# An antibody Fv against the Bacillota co-chaperone DjlA N-terminal domain-containing protein

Target sequence: MFLNMLNERESKDFLELALIAMNINGIIKESEKAVFQTYKMETGLQDYELVGKDYNQLVTVFQASTKKVKKAIIIELAGVLDADEEVDENERKWIEKLGIDWGFRNTEIRKMVRWVEDFNDLLKEGYEYINNR

Starting Fv, with heavy chain (HC) and light chain (LC) each numbered sequentially: VH: EVQLQESGPSLVKPSQTLSLTCSVTGDSVTSTYWSWIRKFPGNKLEYMGYIKKSGSAEYHPSLKSRISITRDTSKNQYYLQLNSVTTEDTATYYCARNSFEYWGQGTSVTVSS VL: DIVLTQSPATLSVTPGDSVSLSCRASQSVLIFLHWYQQKSHESPRLLIKYVSTRESGIPSRFSGSGSGTDFTLSINSVETEDFGMYFCQQSLEEPATFGGGTKLEIK

The two are predicted to dock like this:
Amino acid sequence: MFLNMLNERESKDFLELALIAMNINGIIKESEKAVFQTYKMETGLQDYELVGKDYNQLVTVFQASTKKVKKAIIIELAGVLDADEEVDENERKWIEKLGIDWGFRNTEIRKMVRWVEDFNDLLKEGYEYINNR
Amino acid sequence: EVQLQESGPSLVKPSQTLSLTCSVTGDSVTSTYWSWIRKFPGNKLEYMGYIKKSGSAEYHPSLKSRISITRDTSKNQYYLQLNSVTTEDTATYYCARNSFEYWGQGTSVTVSS
Amino acid sequence: DIVLTQSPATLSVTPGDSVSLSCRASQSVLIFLHWYQQKSHESPRLLIKYVSTRESGIPSRFSGSGSGTDFTLSINSVETEDFGMYFCQQSLEEPATFGGGTKLEIK
Repeated sequence: MFLNMLNERESKDFLELALIAMNINGIIKESEKAVFQTYKMETGLQDYELVGKDYNQLVTVFQASTKKVKKAIIIELAGVLDADEEVDENERKWIEKLGIDWGFRNTEIRKMVRWVEDFNDLLKEGYEYINNR
Repeated sequence: EVQLQESGPSLVKPSQTLSLTCSVTGDSVTSTYWSWIRKFPGNKLEYMGYIKKSGSAEYHPSLKSRISITRDTSKNQYYLQLNSVTTEDTATYYCARNSFEYWGQGTSVTVSS
Repeated sequence: DIVLTQSPATLSVTPGDSVSLSCRASQSVLIFLHWYQQKSHESPRLLIKYVSTRESGIPSRFSGSGSGTDFTLSINSVETEDFGMYFCQQSLEEPATFGGGTKLEIK
């Protein structure tokens, strides 16, 4: 959705970070795999071979990115974690730590995550209108 | 601190159902994903499946036809049922929190006549 | 299923030796490779997650390296408490799978 705000290097590093986010609970789910393929399409990185950068490397390289880019990343990561079930406590703590490491206040991060959850609820309601009546 | 404890029979006859309980303290069975893993004689570990925050479960494909993982949120427990057991189901059974940072002590189960 | 092959099956050492344990995956698991220790009559204990990140409370003599298909757990200056089984595990693809283990035993 907002990945067009990232340059090519940021987009590659975002894909690496997204895989880590999806693996927080030790299992990558099919709904998350589907969202990840959408990320590859949005960034034009269908042929990019993931190299397996770790969390600390990725957090560090994004320190130089704009606040706008960092917010877009937090919103997109919250979206993949909300894909098949609500964001659990481990996932919330992970996103909050990421945002704190990038200099955001906890209240700003919580608002972004809540916005993603509300957006997905509205999208679900839209599908219910289409599919039922 | 999160603690997990398995309980159930140590001996089950072939063709019967193996039923195990995992009792969780220090966390809620609804807070995250909770898993069952088993270790066969010869030290082979096999991931069996997990129960989601919602209460639905996902299973290893080879076990899907005969496994069930459920929970009781009021007791803070989750359960393994394995139907139609054979001697090849003889193993030590572990419950574990999803990221596998917390494991139960394990319970040894022998399937024998 | 992704097969993880650990070698050697058994490694006999004297306390104070430094050792390396190998885990090879049948296809790339990127960085989604984890290491566990299991001592006799105990449950598995997570040592290292994501190739190289030590779990809280794990001594610095344990370290991990590798990527893709080839991974190594290193123990610098083995202590008597380190003897036991070591397993690798991948979390990239369902079902999650474990290696066959390496037994670290006293010479």

All structures and binding effects described here came from computational models, and none was checked by experiment.

## CDR-H3 and the target loop around Asn25

The first mutant combined HC T32R (CDR-H1), HC N98L (CDR-H3) and LC F32N (CDR-L1), and was predicted to bind more weakly than the starting design. HC Thr32 had only grazed the target's Asn25 and Asp88, HC Asn98 had rested on Asn25, and LC Phe32 had covered Leu19, Ile20 and Asn23 on a target helix. The mutant could not be placed reliably on the target. Taking an aromatic ring off a largely hydrophobic patch was a plausible cause, but any of the three mutations could have contributed. The starting design remained the incumbent.

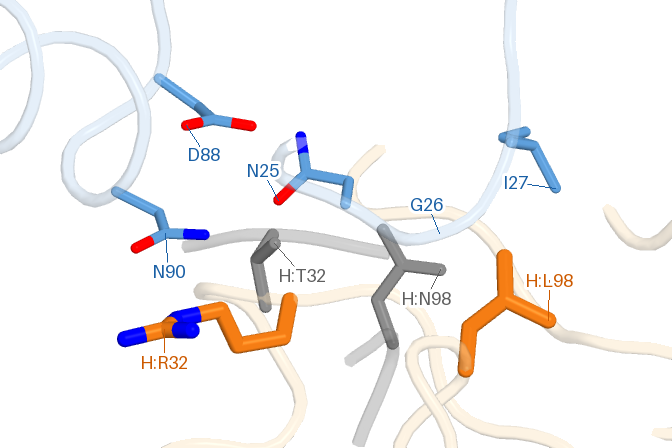
HC N98L and T32R near the target's Asn25, Gly26, Ile27, Asp88 and Asn90, with old side chains in gray, new ones in orange and target residues in blue. Here and below, any dashes link polar atoms that lie close in one sampled model; the discussion ignores those that don't recur across predictions.

HC N98A was predicted to bind more tightly and became the incumbent. Alanine lay against the target's Asn25 just as asparagine had, while HC Lys53 stopped packing on Glu85 and LC Glu94 came off Ile27. Those contacts did not explain the gain. Possibly a methyl group filled the space well enough, without the cost of burying an amide.

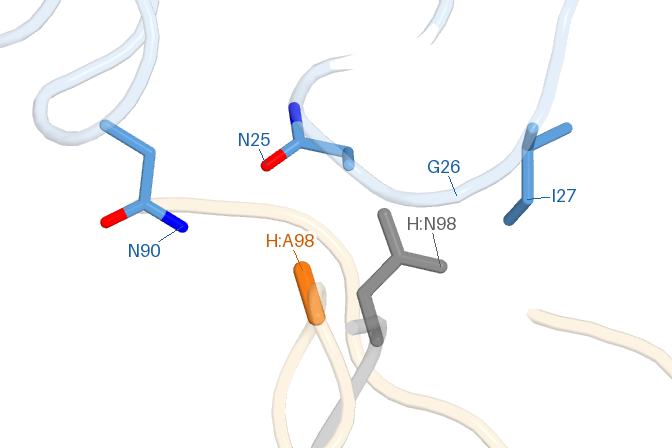
HC N98A with the target's Asn25, Gly26, Ile27 and Asn90.

With HC A98G at the same position, predicted binding was weaker. Glycine hardly reached the target's Asn25, and although HC Tyr33 now packed there, it apparently did not compensate. The methyl group seemed to be useful, either for its contact or because alanine restrains a loop more than glycine does. Ala98 stayed.

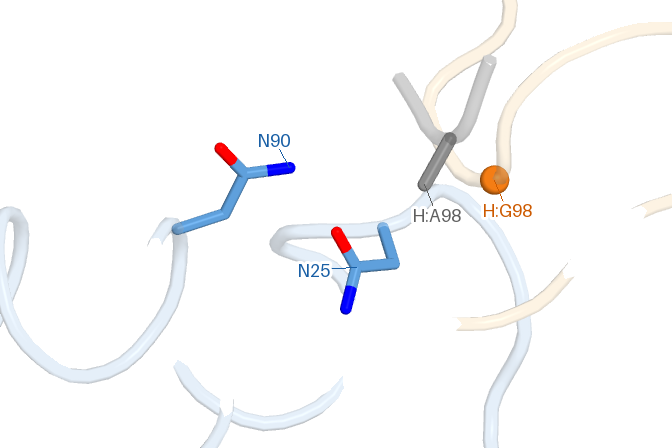
HC A98G beside the target's Asn25 and Asn90.

## CDR-L3 and the surface around Ile28

LC L92V, in CDR-L3, was predicted to bind more weakly than the incumbent and was dropped. Leucine had made glancing contact with the target's Leu19, Asn23 and Ile28, and the shorter valine no longer reached Leu19. That small loss may have mattered, or branching close to the backbone may have suited the loop less well.

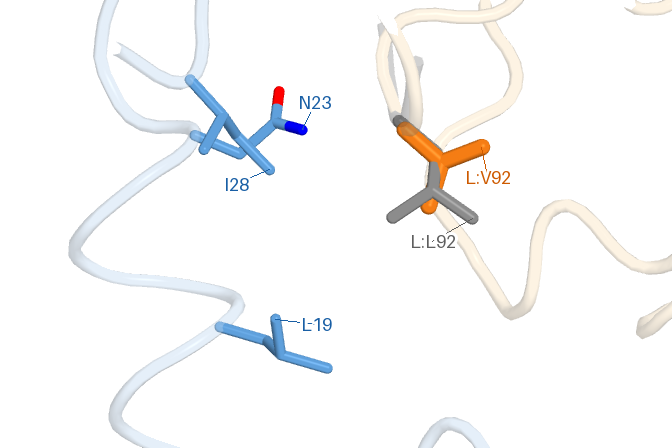
LC L92V with the target's Leu19, Asn23 and Ile28.

Two residues along, LC E94Q tightened predicted binding. The glutamate had sat close to the target's Glu30, placing negative charges together. Glutamine, nearly the same shape but neutral, removed that repulsion and formed a hydrogen bond to the backbone of Ile28. Its amide can donate such a bond, which a charged carboxylate cannot, so both effects probably helped. This mutant became the incumbent.

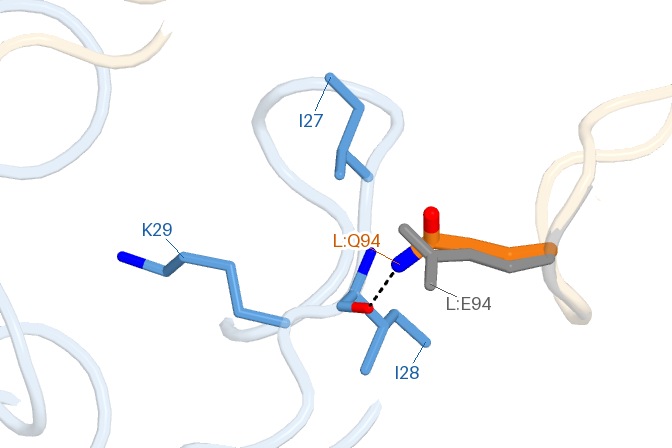
LC E94Q next to the target's Ile27, Ile28 and Lys29.

## The target's Ile27 and the helix carrying Leu19 and Ile20

A mutant carrying HC Y50I and HC S54L in CDR-H2, together with LC F32T, was predicted to bind far more weakly. In the incumbent, HC Tyr50 leaned on the target's Ile27, HC Ser54 brushed Glu85, and LC Phe32 lay across Leu19, Ile20 and Asn23. No dependable binding mode emerged for the mutant, and it was set aside. It had lost aromatic rings on both chains and put a leucine beside an acidic loop, so the effect could not be assigned to one mutation.

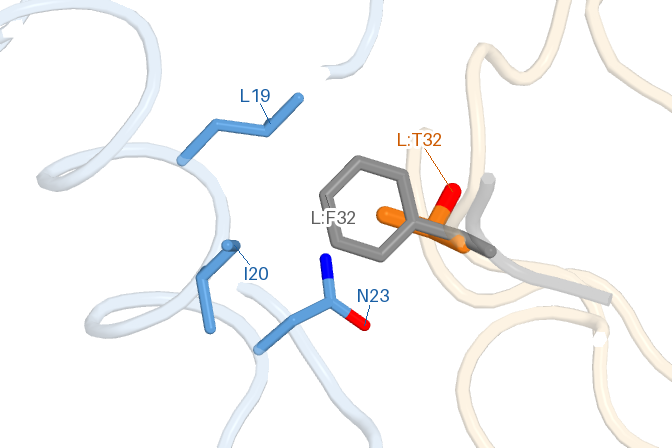
LC F32T against the target's Leu19, Ile20 and Asn23.

HC Y50K, made alone, also gave weaker predicted binding. Lysine kept the packing on the target's Ile27 and added a hydrogen bond to the Asn25 backbone, while HC Thr32 gained bonds to Asn25 and Asn90. However, HC Lys52 lost its salt bridge with Asp84, and the backbones of HC Lys53 and HC Ser99 lost their bonds to Glu85 and Asn25, respectively. The broad tyrosine ring may have held the surrounding loops in register better than a flexible, charged side chain could. Tyr50 was retained.

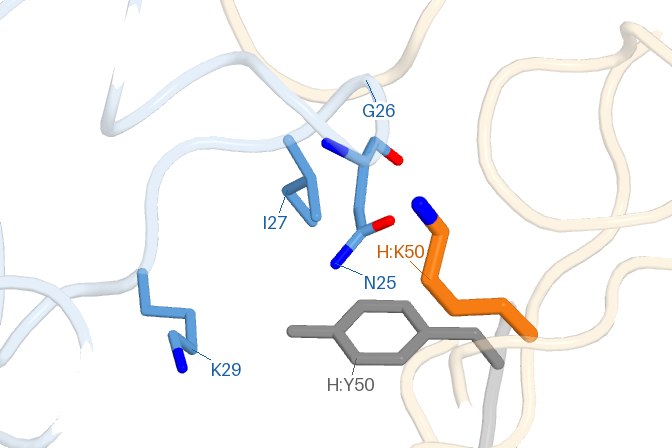
HC Y50K with the target's Asn25, Gly26, Ile27 and Lys29.

For the combination of HC R97Y (CDR-H3) with LC L30W and LC F32A (both CDR-L1), predicted binding was much weaker. HC Arg97 had been at the margin of the target's Asn90, LC Leu30 had packed on Leu50 and Gly52, and LC Phe32 had occupied its helical patch. Again the model found no convincing complex, and the incumbent stood. Every mutant lacking LC Phe32 had behaved this way, which suggested that the ring was an anchor, although it was never replaced on its own.

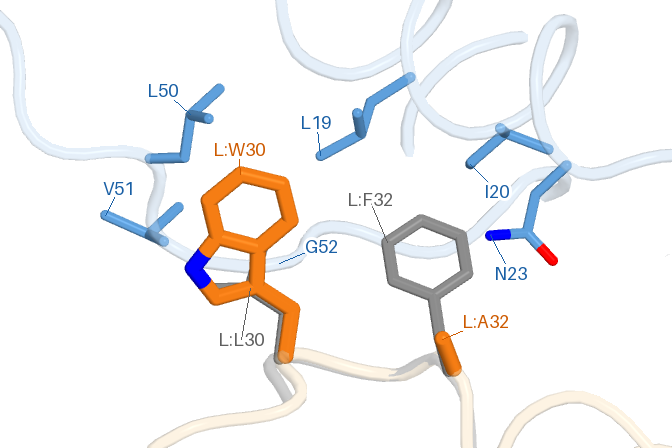
LC L30W and F32A, laid onto the incumbent's pose, with the target's Leu19, Ile20, Asn23, Leu50, Val51 and Gly52.

## The target stretch from Asn23 to Lys29

LC S91V, in CDR-L3, was predicted to bind more weakly. Serine had hydrogen-bonded to the target's Asn23 through both its backbone and its hydroxyl, while sitting against Gly26. Valine preserved the backbone bond and the packing but had no hydroxyl to offer. New packing of HC Tyr33 on Glu85 did not appear to repay that loss, and serine was kept.

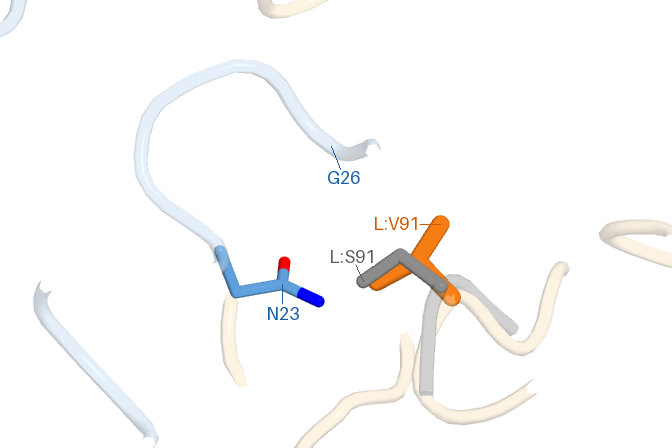
LC S91V facing the target's Asn23 and Gly26.

In CDR-H1, HC Y33F left predicted binding about the same. Tyrosine had packed on the target's Lys29 and hydrogen-bonded to it, whereas phenylalanine lay against Asn25 and Ile27. Either the hydroxyl contributed little or the new packing offset its removal. The incumbent did not change.

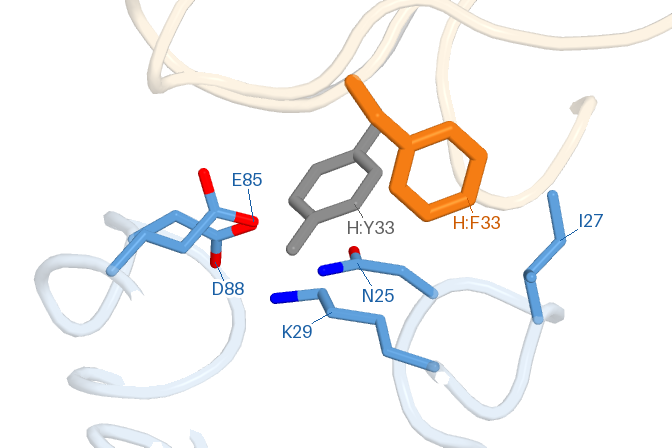
HC Y33F among the target's Asn25, Ile27, Lys29, Glu85 and Asp88.

The HC Y33L mutant was predicted to bind more tightly and took over as the incumbent. Like phenylalanine, leucine gave up the hydrogen bond to the target's Lys29 and packed on Asn25 and Ile27, so its own contacts did not explain the advantage. The visible difference was that HC Phe100, in CDR-H3, now packed on Gly26. A smaller hydrophobic side chain may have let the target loop settle closer to CDR-H3.

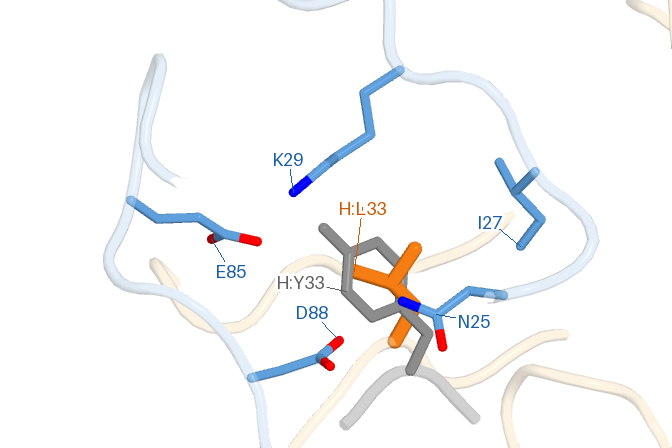
HC Y33L among the target's Asn25, Ile27, Lys29, Glu85 and Asp88.

## The acidic loop around Glu85 and the light-chain face

HC K53R (CDR-H2), LC I31L (CDR-L1) and LC A96L (CDR-L3) together produced tighter predicted binding, and all were carried forward. HC Lys53 had packed on the target's Glu86 and Asp88, formed a salt bridge with Glu86, and hydrogen-bonded to Glu85 and Val87. Arginine lost the salt bridge but kept the rest, adding packing on Glu85 and a bond to the Glu86 backbone. Its broad guanidinium group is well suited to a loop rich in oxygen atoms.

LC Leu31 stayed on Gly52 and Asp54 but gave up isoleucine's contact with Ile20. LC Leu96 just reached Gly26 and Ile27, where alanine had made no lasting contact. Elsewhere, HC Glu58 and HC Ser99 gained bonds to the backbones of Glu30 and Ile24, respectively, and LC Tyr50 packed on Asn23, while HC Leu33 left Asn25 and HC Tyr47 left Ile27. With so much shifting, the gain could be credited only to the set.

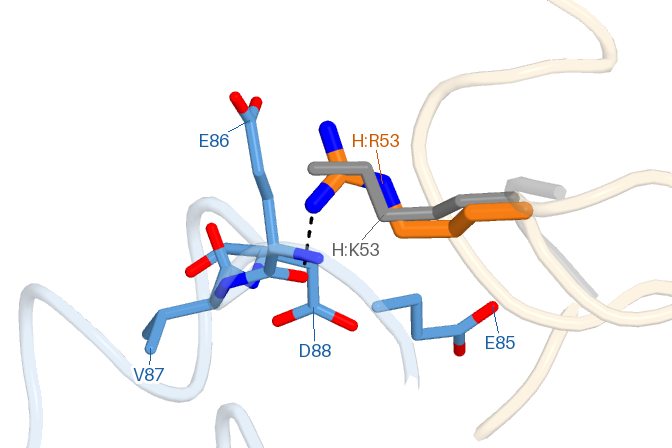
HC K53R against the target's Glu85, Glu86, Val87 and Asp88.

LC S91F was predicted to bind far more weakly than this new incumbent and was discarded. Phenylalanine packed on the target's Asn23 and Gly26, but the hydrogen bonds to Asn23 were gone, including the backbone bond that valine had preserved. HC Leu33 also came away from Lys29, and HC Glu58 from Glu30. The ring was probably too large for the site and displaced the target loop, which would explain why it cost more than valine.

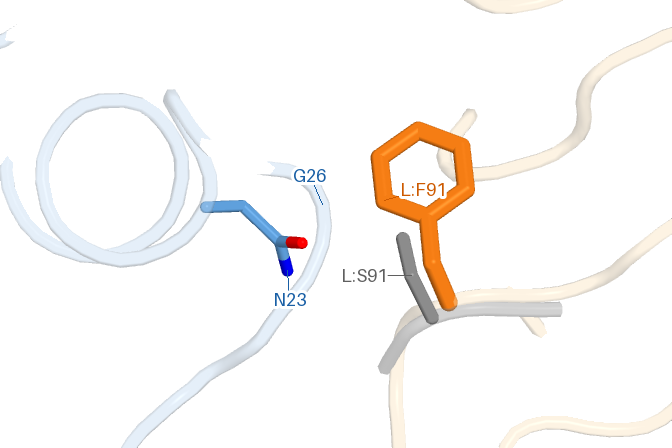
LC S91F facing the target's Asn23 and Gly26.

The reversion LC Q94E weakened predicted binding. Glutamate lost the bond to the target's Ile28 backbone and again sat near Glu30, and HC Glu58 no longer engaged Glu30. A new salt bridge from LC Glu94 to Lys33, and packing of LC Leu31 on Lys53, were apparently not enough to compensate. Glutamine stayed, having now been favored in two different backgrounds.

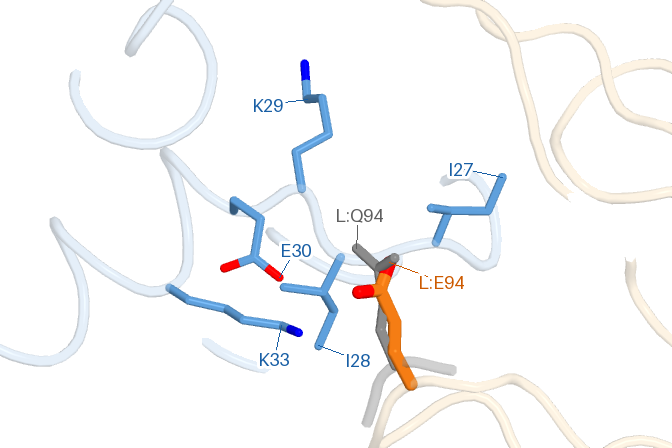
LC Q94E with the target's Ile27, Ile28, Lys29, Glu30 and Lys33.

Combining HC R53K and HC A98P with LC Q94E also yielded a mutant predicted to bind more weakly. HC Lys53 retained only the packing on the target's Asp88 out of arginine's whole network. HC Pro98 packed on Ile27 as well as Asn25, and LC Glu94 again traded the Ile28 bond for a position near Glu30 and a salt bridge with Lys33. HC Leu33 and HC Lys52 came off Lys29, and HC Glu58 lost its bond to Glu30. Because Q94E was unfavorable by itself, the result said little about either heavy-chain mutation. None was kept.

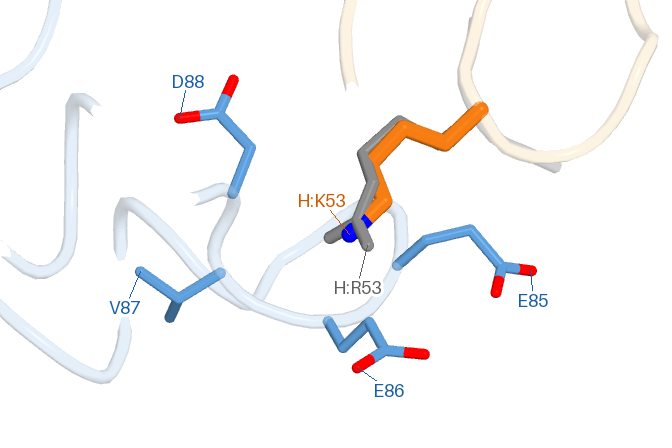
HC R53K against the target's Glu85, Glu86, Val87 and Asp88.

LC L31Q made no real difference to predicted binding. Leucine had packed on the target's Gly52 and Asp54; glutamine kept the Gly52 contact and hydrogen-bonded to the Lys53 backbone, while HC Arg53 stopped packing on Glu86. This position seemed to accept a polar contact in place of a packing one, and the incumbent kept leucine.

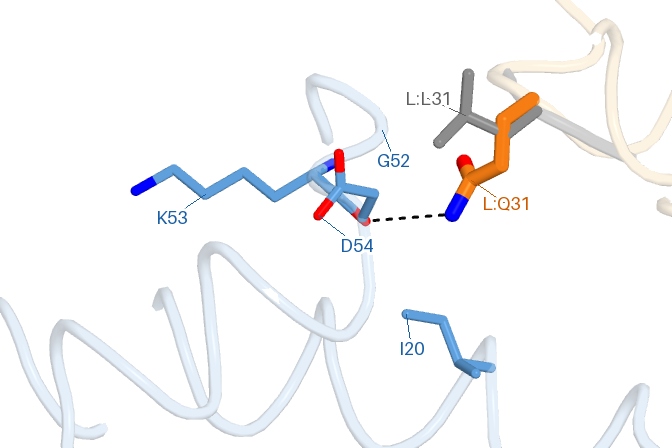
LC L31Q near the target's Ile20, Gly52, Lys53 and Asp54.

## The interface as a whole

The best design carried HC Y33L, K53R and N98A with LC I31L, E94Q and A96L. It was predicted to bind far more tightly than the starting Fv, with a confidently modelled interface.

Final sequence: VH: EVQLQESGPSLVKPSQTLSLTCSVTGDSVTSTLWSWIRKFPGNKLEYMGYIKRSGSAEYHPSLKSRISITRDTSKNQYYLQLNSVTTEDTATYYCARASFEYWGQGTSVTVSS VL: DIVLTQSPATLSVTPGDSVSLSCRASQSVLLFLHWYQQKSHESPRLLIKYVSTRESGIPSRFSGSGSGTDFTLSINSVETEDFGMYFCQQSLEQPLTFGGGTKLEIK

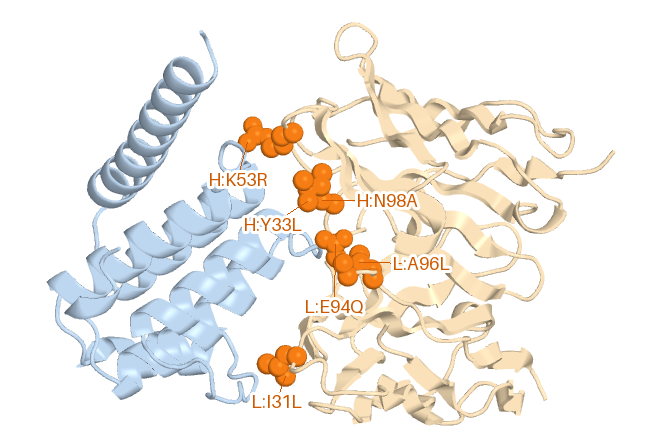
The final complex, with the target in pale blue, the Fv in pale orange and the side chains that differ from the start as orange spheres.

The predictions favored a close fit around the target's stretch from Asn23 to Glu30. That meant a small hydroxyl side chain at LC 91 for Asn23, alanine at HC 98 against Asn25, and leucine at HC 33 with tyrosine at HC 50 over Ile27 and Lys29. At LC 94 they favored a neutral amide that could bond to the Ile28 backbone without repelling Glu30, and at LC 92 leucine over valine.

On the flanks, the favored design kept LC Phe32 on the target's Leu19 and Ile20, and presented basic HC Lys52 and Arg53 to the acidic loop from Asp84 to Asp88, although none of these was tested by a single mutation. LC 31 tolerated either leucine or glutamine. The models argued against hydrophobic or bulky residues at LC 91, glutamate at LC 94, glycine at HC 98 and lysine at HC 50 and, less directly, against removing the ring at LC 32.